# Antibody substitutions against a DUF370 protein

The target is a DUF370 domain-containing protein from Natranaerobius.

Target sequence: MFVHIGDNIVLPIKEIVGIFDISVLEDKATRDFLKISEEEGFVKNNKYDNRERSFVLTGQNIYFSPITSVTLKKRIEKIYNQQDGDLFEQEEEDEIDNT

Starting antibody Fv: VH: QVQLVQSGAEVKKPGSSVKVSCKASGYTFSKYNIHWVRQAPGQGLEWIGYINTLFDTTEYNQKFKDKATITADESTNTAYMELSSLRSEDTAVYYCARFSGAFYYWGQGTLVTVSS VL: DIQMTQSPSTLSASVGDRVTITCSASSSVNYLHWYQQKPGKAPKLLIYTVSNLASGVPARFSGSGSGTEFTLTISSLQPDDFATYYCHQSNSLPFTFGQGTKVEVK

Predicted starting complex, target first:
Amino acid sequence: MFVHIGDNIVLPIKEIVGIFDISVLEDKATRDFLKISEEEGFVKNNKYDNRERSFVLTGQNIYFSPITSVTLKKRIEKIYNQQDGDLFEQEEEDEIDNT
Amino acid sequence: QVQLVQSGAEVKKPGSSVKVSCKASGYTFSKYNIHWVRQAPGQGLEWIGYINTLFDTTEYNQKFKDKATITADESTNTAYMELSSLRSEDTAVYYCARFSGAFYYWGQGTLVTVSS
Amino acid sequence: DIQMTQSPSTLSASVGDRVTITCSASSSVNYLHWYQQKPGKAPKLLIYTVSNLASGVPARFSGSGSGTEFTLTISSLQPDDFATYYCHQSNSLPFTFGQGTKVEVK
Repeated sequence: MFVHIGDNIVLPIKEIVGIFDISVLEDKATRDFLKISEEEGFVKNNKYDNRERSFVLTGQNIYFSPITSVTLKKRIEKIYNQQDGDLFEQEEEDEIDNT
Repeated sequence: QVQLVQSGAEVKKPGSSVKVSCKASGYTFSKYNIHWVRQAPGQGLEWIGYINTLFDTTEYNQKFKDKATITADESTNTAYMELSSLRSEDTAVYYCARFSGAFYYWGQGTLVTVSS
Repeated sequence: DIQMTQSPSTLSASVGDRVTITCSASSSVNYLHWYQQKPGKAPKLLIYTVSNLASGVPARFSGSGSGTEFTLTISSLQPDDFATYYCHQSNSLPFTFGQGTKVEVK
């Protein structure tokens, strides 16, 4: 079973360790972890356009996603409940952050 | 409140360099990229490049790749742009701007004048 | 690089007029933004992602379009609206702006 995380990236659900809202970057320890991970080559889709709403941690890699963590978690739930692979995509609009 | 405050105007001779600062406040600095945009007198806006403030990685408009060097210091919440080998055509107002899907927050601009 | 072309370059108008500014992209974009700039000031975001009004921007401003053709409309021009307007694409690097449209007093 696979989930689409945006930017034409599809991940095996079984490899997902965690899904984190981009707001966790308010935490310095999280920022330091991501910096080290990037230096070691574990951050795979580094688009740098600040449309990222979440990041997905797998056993091997980290992927940034324009889709909110809430929406990604809902997609995974729907996939498990349907089990036929019907992927009705719920689009979250890109918003600017003016805070 | 989110604020970007740039260093003051500079008058420079051809062949010299200048380093413009952009101090950010009111938000977590590493959460958003800082871009640099220039505007020559009477002209439009031209994108120079940006720094990813989380990863300290940069991308440049090919036109400015050998002219501009963008850096950042998370400990002081400050981005910098250095312009090298200044020429008269580098005379412009230089803006920093925070990108969050669009450029909602801009610095006040820094006039760099290059004259002989 | 995606070229952004605005039309017209200069527009003379009176208070109360409906003003339309167009922006053409050399290839399809969907992250298209509009800024207002007054002399001596930094640009101010008006519209993001084609049609979304930025916080604090008056409702007389609107954006529309898709693909390669986009418009900024001011439904009833006010004295505060005499300025230069820029479109901007953020689909791909380098980010590019239109050359600007100056809206001036008729």

Every structure and every effect on binding described here comes from computation, with no experiment behind it.

## The CDR loops across the target surface

Problem: H:L54 packs against the target's L25, R31, L34 and K35, while H:T57 grazes E38. (H: and L: mark the antibody's heavy and light chains, each numbered sequentially; unprefixed residues are the target's.) Rate H:L54Y/H:T57I for predicted binding: helps, hurts, or neutral?

Solution: It hurts badly, so the starting design stays. The candidate cannot be placed reliably on the target. Tyrosine may be too bulky for leucine's place against the helices, but the two substitutions cannot be judged separately.

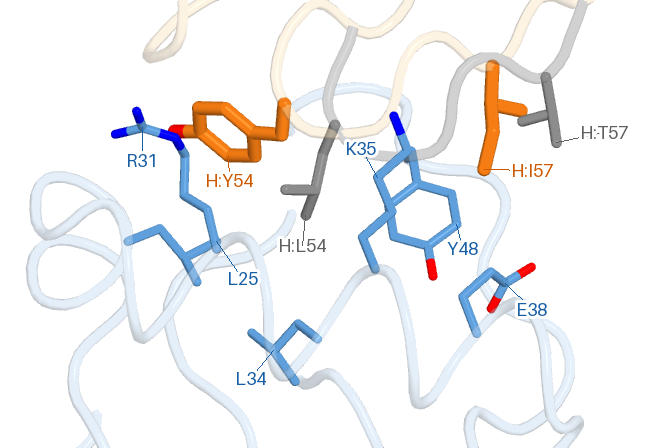
H:L54Y/H:T57I near L25, R31, L34, K35 and E38, with old side chains gray, new ones orange and target residues blue. The close-ups each come from a single predicted structure, whose polar contacts are dashed; the description keeps to bonds found in a majority of the models.

Problem: H:Y32 packs and hydrogen-bonds with D97, and L:Y31 does both with D94 while also touching R51. Should I expect H:Y32F/L:Y31D to leave modelled binding intact, or change it?

Solution: Change it, for the worse. H:F32 lies against N50 instead, and L:D31 finds no lasting partner. Removing both hydroxyls that bonded to the acidic tail probably contributes.

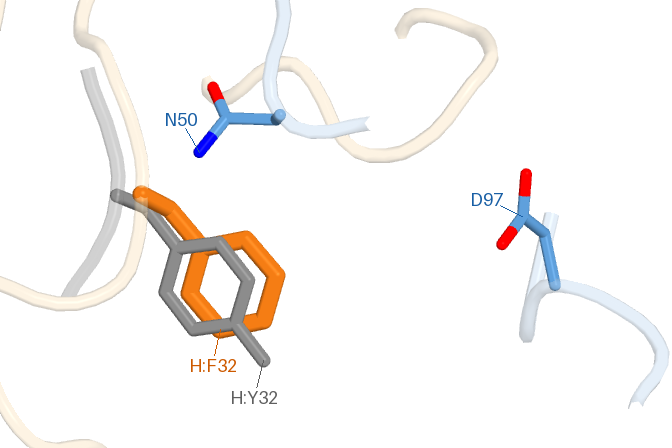
H:Y32F with the target's N50 and D97.

Problem: H:Y50 rests on Y48, and H:F99 on D49. How does H:Y50F/H:F99D look for predicted binding?

Solution: Unremarkable, with binding about unchanged, and the pair is not kept. H:F50 still meets Y48, while H:D99 touches N50. Neither the hydroxyl at H:50 nor the ring at H:99 appears essential here.

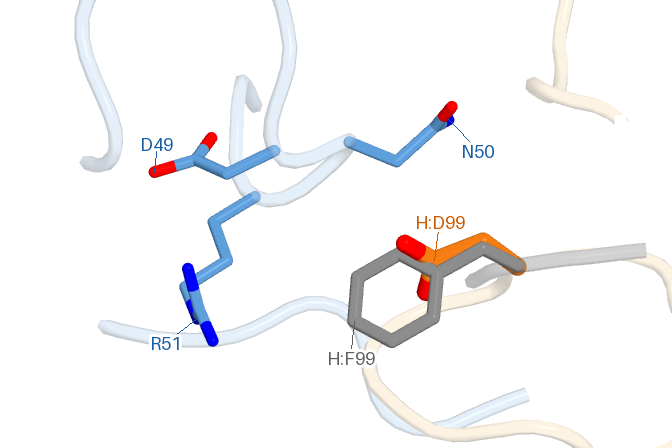
H:F99D beside D49, N50 and R51.

Problem: H:N33 hydrogen-bonds to the Y48 backbone and holds N50 through packing and both side-chain and backbone hydrogen bonds. Rate H:N33L: is it predicted to help, hurt, or be neutral?

Solution: It hurts, and no dependable binding arrangement emerges. Leucine is close to asparagine in size but lacks its amide, which this polar loop probably needs as a partner.

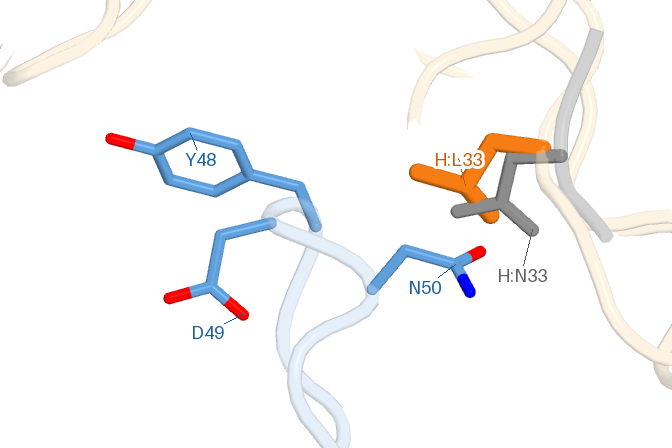
H:N33L beside Y48, D49 and N50.

## The helical face and the Y48 loop

Problem: H:F55 nestles among L34, K35, E38, V43, N46 and F64. Should I expect H:F55H to preserve computed binding, or change it?

Solution: Change it, much for the worse, with the complex no longer confidently modelled. Histidine keeps a flat ring but is smaller and more polar, likely a poor match for L34, V43 and F64.

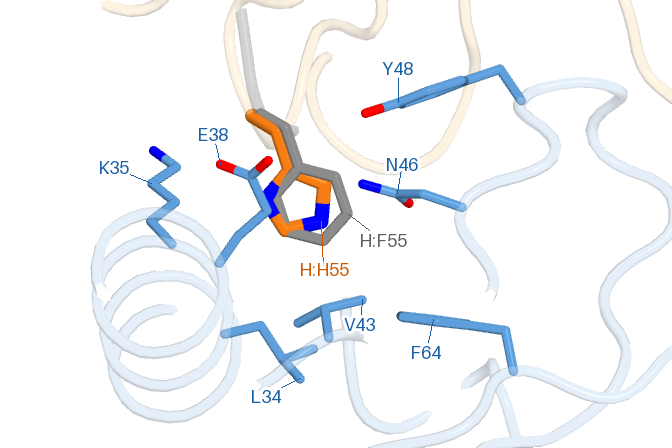
H:F55H laid onto the earlier design's pose, among L34, K35, E38, V43, N46 and F64.

Problem: H:F55 still occupies that pocket in the best design so far. How does H:F55L look for predicted binding?

Solution: Very poor; binding deteriorates sharply and the antibody's placement is uncertain. Hydrophobicity alone seems insufficient, so the pocket probably favors phenylalanine's size and flat shape too.

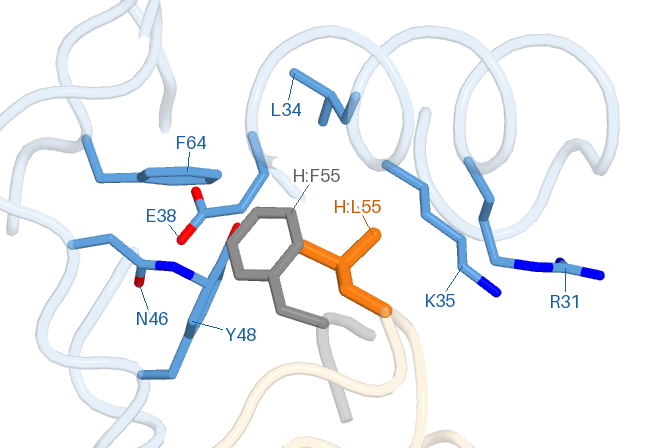
H:F55L with L34, K35, E38, Y48 and F64.

Problem: H:K31 forms a salt bridge with E26. Rate the predicted effect of H:K31I: helps, hurts, or neutral?

Solution: It helps, and this candidate becomes the best design so far. H:I31 packs against L25 and E26, and its backbone hydrogen-bonds to Y48 and N50. H:F55 trades N46 for Y48, while H:T28 and H:E74 release R31. Snug packing may be worth more here than a salt bridge that competes with water.

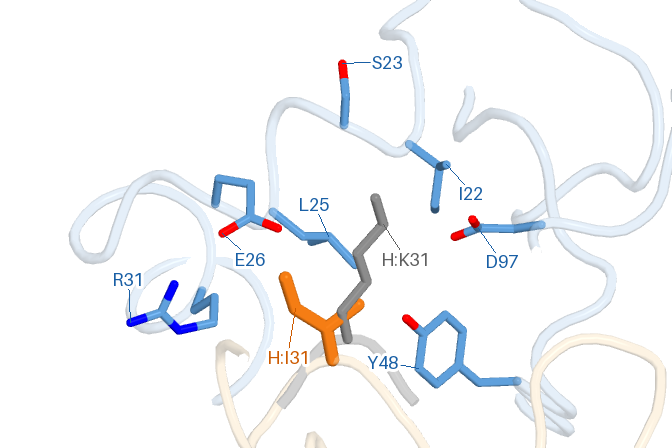
H:K31I near L25, E26 and Y48.

Problem: H:I31 now lies against L25 and E26, while H:Y104 has no steady partner. Should I expect H:I31K/H:Y104L to leave modelled binding intact, or change it?

Solution: Change it, for the worse, so isoleucine stays. The E26 salt bridge returns, but the L25 packing goes, and H:N52 and H:L54 lose hold of Y48. H:L104 stays unengaged. This fits a preference for isoleucine at H:31, although H:Y104L may contribute.

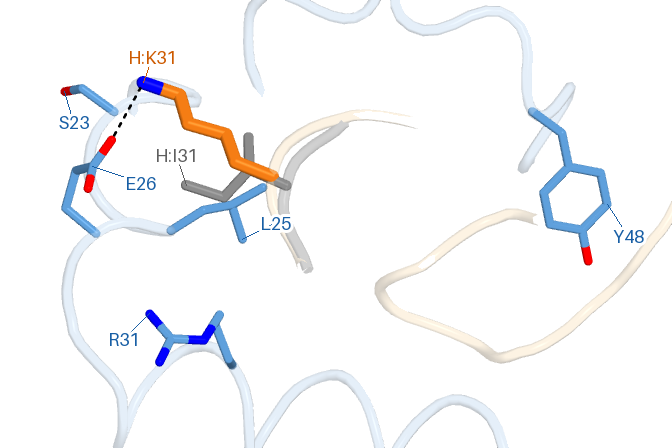
H:I31K near L25, E26 and Y48.

Problem: H:F55 fills its pocket, now including Y48, and L:S90 hydrogen-bonds to R51. How does H:F55N/L:S90Q look for computed binding?

Solution: Very poor, with no trustworthy model of the complex. Small, polar asparagine probably cannot fill the pocket, consistent with the other H:F55 replacements. The effect of L:S90Q remains unknown.

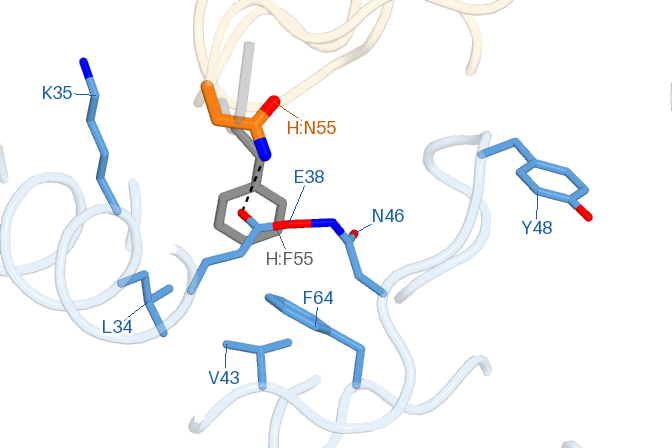
H:F55N among L34, K35, E38, V43, Y48 and F64.

## CDR-H2 and its neighbors

Problem: Neither H:T57 nor H:Y104 steadily touches the target in the best design so far. Rate H:T57K/H:Y104H for predicted binding: helps, hurts, or neutral?

Solution: It helps, and both substitutions are carried forward. H:K57 packs on Y48, H:H104 has no stable contact, and H:T28 regains R31, though a few CDR-H2 contacts lapse. Lysine's long chain may help by reaching the Y48 ring, but neither substitution can take sole credit.

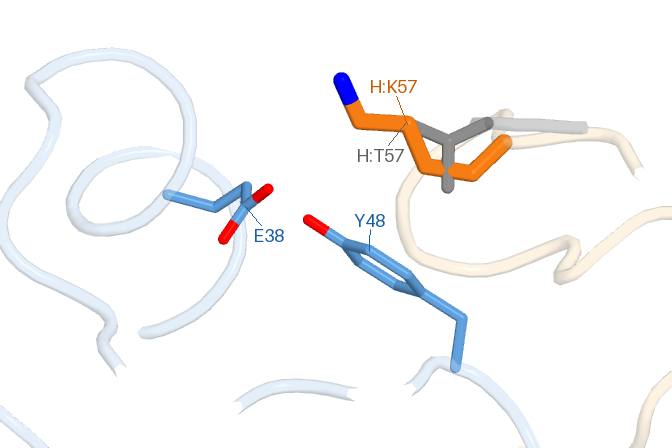
H:T57K with E38 and Y48.

Problem: H:Y32 now only brushes N50, while H:L54 packs on R31 and makes a backbone hydrogen bond to K35. Should I expect H:Y32E/H:L54Y to leave predicted binding intact, or change it?

Solution: Change it, greatly for the worse; no convincing pose results. Tyrosine at H:54 again comes under suspicion, although adding negative charge near an acidic target could also be costly.

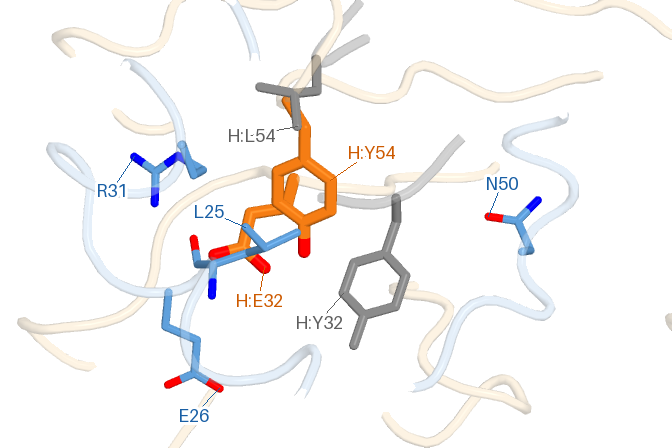
H:Y32E/H:L54Y near L25, E26, R31 and N50.

Problem: H:F55 contacts L34, K35, E38, Y48 and F64, and H:K57 leans on Y48. How does H:F55L/H:K57L look for modelled binding?

Solution: Very poor; binding falls steeply. H:L55 keeps L34, E38 and Y48 but misses K35 and F64, and H:L57 only skims E38, N46 and K47. New polar bonds to K35 and K47 elsewhere do not compensate. An underfilled pocket is a likely cause, since H:F55L alone is also damaging.

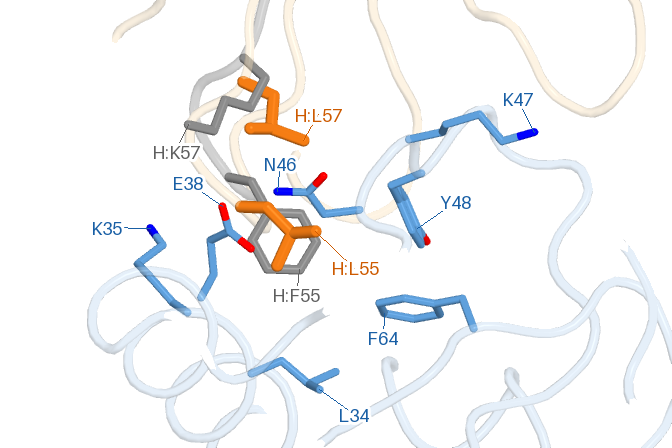
H:F55L/H:K57L with L34, K35, E38, Y48 and F64.

Problem: H:Y50 now hydrogen-bonds to the Y48 backbone, and H:L54 sits against R31. Rate H:Y50H/H:L54H: is it predicted to help, hurt, or be neutral?

Solution: It hurts severely. H:H50 packs on D49, and H:H54 packs and hydrogen-bonds with R31 and K35. However, the antibody shifts, breaking a hydrogen bond from H:N33 to N50 and the packing of H:T28 on R31. The new contacts may come at the expense of the overall fit.

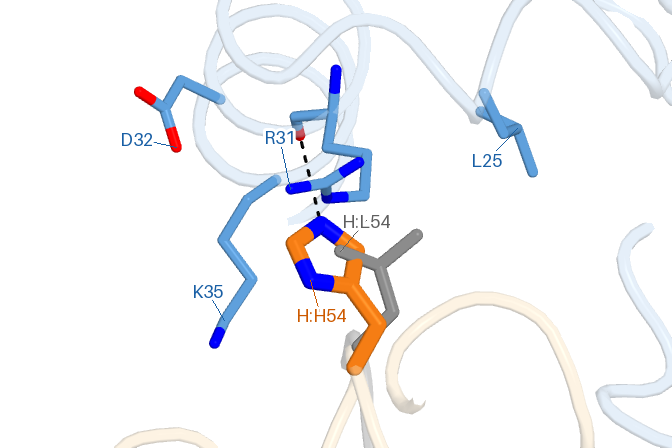
H:L54H near L25, R31, D32 and K35.

Problem: H:T28 hydrogen-bonds to E26 and touches R31, while H:F55 occupies its pocket. Should I expect H:T28R/H:F55H to preserve computed binding, or change it?

Solution: Change it, much for the worse, leaving the pose unresolved. H:F55H alone has a similar effect, so this says little about arginine at H:28.

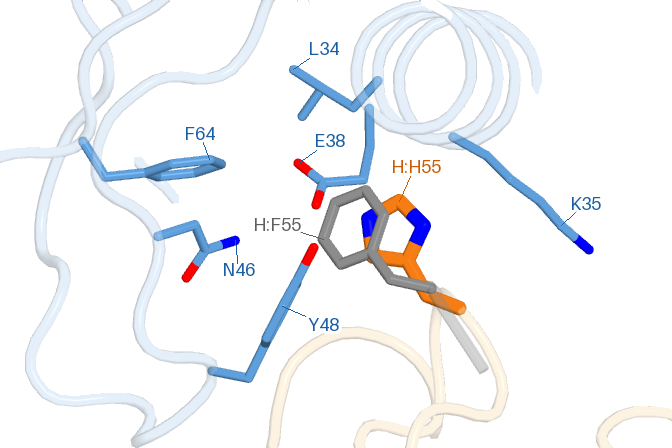
H:F55H among L34, K35, E38, Y48 and F64.

Problem: H:K57 packs on Y48, and H:G101 has no consistent contact. How does H:K57R/H:G101V look for predicted binding?

Solution: Unremarkable, with binding about the same, so lysine and glycine stay. H:R57 forms a salt bridge with E38 and hydrogen-bonds to the N46 and K47 backbones, while H:V101 grazes R53. These bonds may merely offset the lost Y48 packing or a cost of valine.

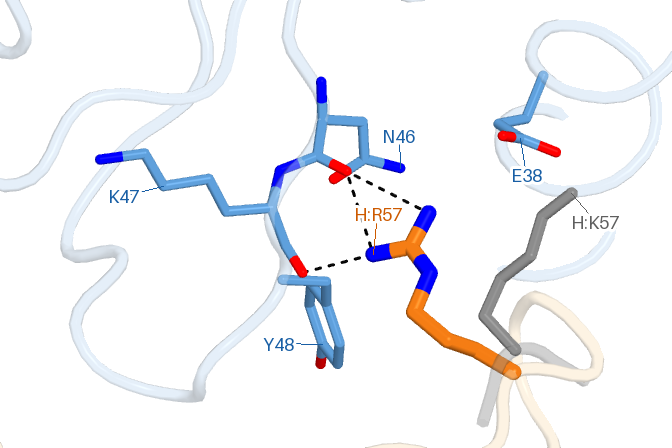
H:K57R with E38, N46, K47 and Y48.

## CDR-H3 and the light chain

Problem: Neither H:I34 nor H:S100 holds the target steadily in the best design so far. Rate H:I34M/H:S100G for predicted binding: helps, hurts, or neutral?

Solution: It helps, and both are kept. The H:G100 backbone hydrogen-bonds to N98, H:H104 packs on N98, and the H:T53 backbone bonds to K35. Glycine may let CDR-H3 settle against the tail, although H:M34, which has no steady target contact, could act from within the antibody.

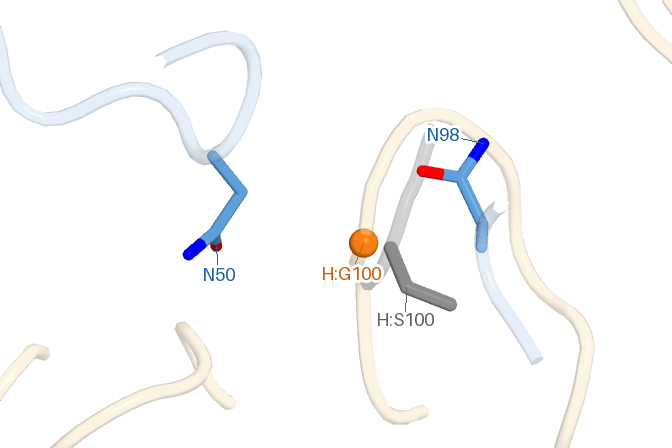
H:S100G with N50 and N98.

Problem: L:S90 hydrogen-bonds to R51. Should I expect L:S90D to leave modelled binding intact, or change it?

Solution: Change it, much for the worse. L:D90 forms a salt bridge with R51, but H:H104 loses N98. The contacts do not fully explain so large a drop; partly burying a charge may cost more than the bridge returns.

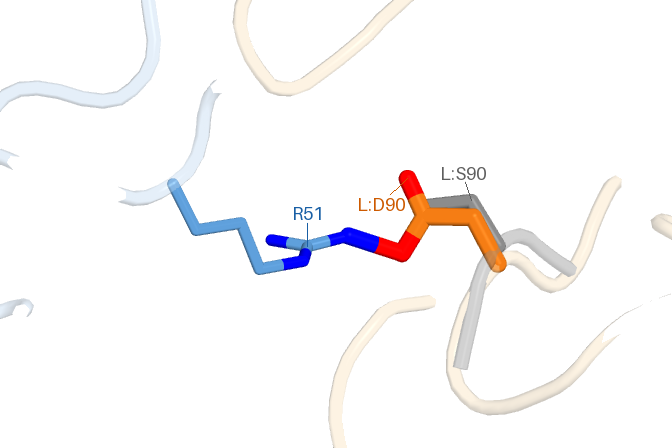
L:S90D beside R51.

Problem: L:N30 has no regular partner on the target, and L:S90 still bonds to R51. How does L:N30I/L:S90D look for predicted binding?

Solution: Very poor, so the pair is dropped. L:I30 finds no partner either. The R51 salt bridge forms again, but H:H104 loses N98 and H:T53 loses K35. Aspartate is the likely cause, given its effect alone.

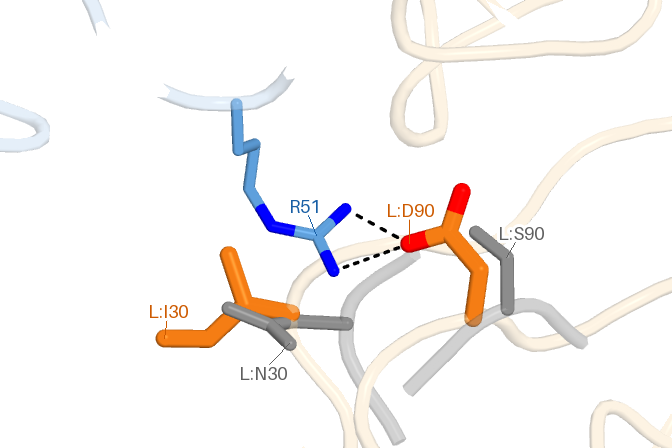
L:N30I/L:S90D with R51.

## The interface as a whole

The best design overall carries H:K31I/H:I34M/H:T57K/H:S100G/H:Y104H. It has a confidently modelled interface and is predicted to bind far better than the start.

Final antibody Fv: VH: QVQLVQSGAEVKKPGSSVKVSCKASGYTFSIYNMHWVRQAPGQGLEWIGYINTLFDKTEYNQKFKDKATITADESTNTAYMELSSLRSEDTAVYYCARFGGAFHYWGQGTLVTVSS VL: DIQMTQSPSTLSASVGDRVTITCSASSSVNYLHWYQQKPGKAPKLLIYTVSNLASGVPARFSGSGSGTEFTLTISSLQPDDFATYYCHQSNSLPFTFGQGTKVEVK

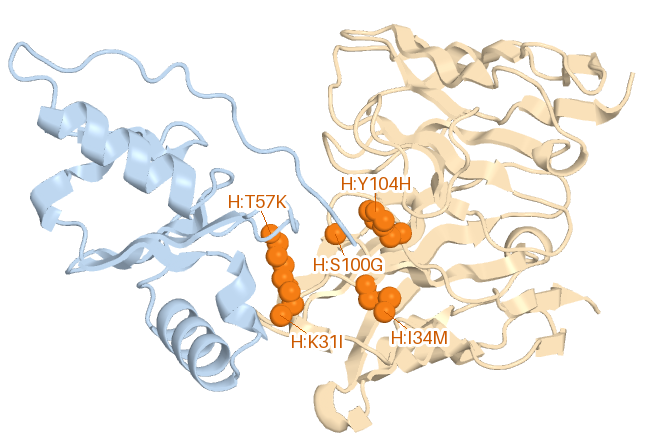
The final complex, with the target pale blue, the antibody pale orange and side chains that differ from the start as orange spheres.

The predictions most clearly favor phenylalanine at H:55, filling the pocket lined by L34, K35, E38, Y48 and F64. Beside it they favor leucine at H:54, although ring-bearing replacements appear only in paired substitutions. H:31 suits a branched hydrophobic side chain against L25, and H:33 suits asparagine's amide at the Y48–N50 loop. R51 is better served by a small, neutral serine at L:90 than by aspartate.

With less certainty, since they arrive in pairs, the predictions favor lysine at H:57 with histidine at H:104, and glycine at H:100 with methionine at H:34. Of these, H:G100 and H:H104 hold N98 in the final model.

They argue against smaller or more polar residues at H:55, trading H:N33 for a nonpolar side chain, and assuming that a salt bridge must improve binding.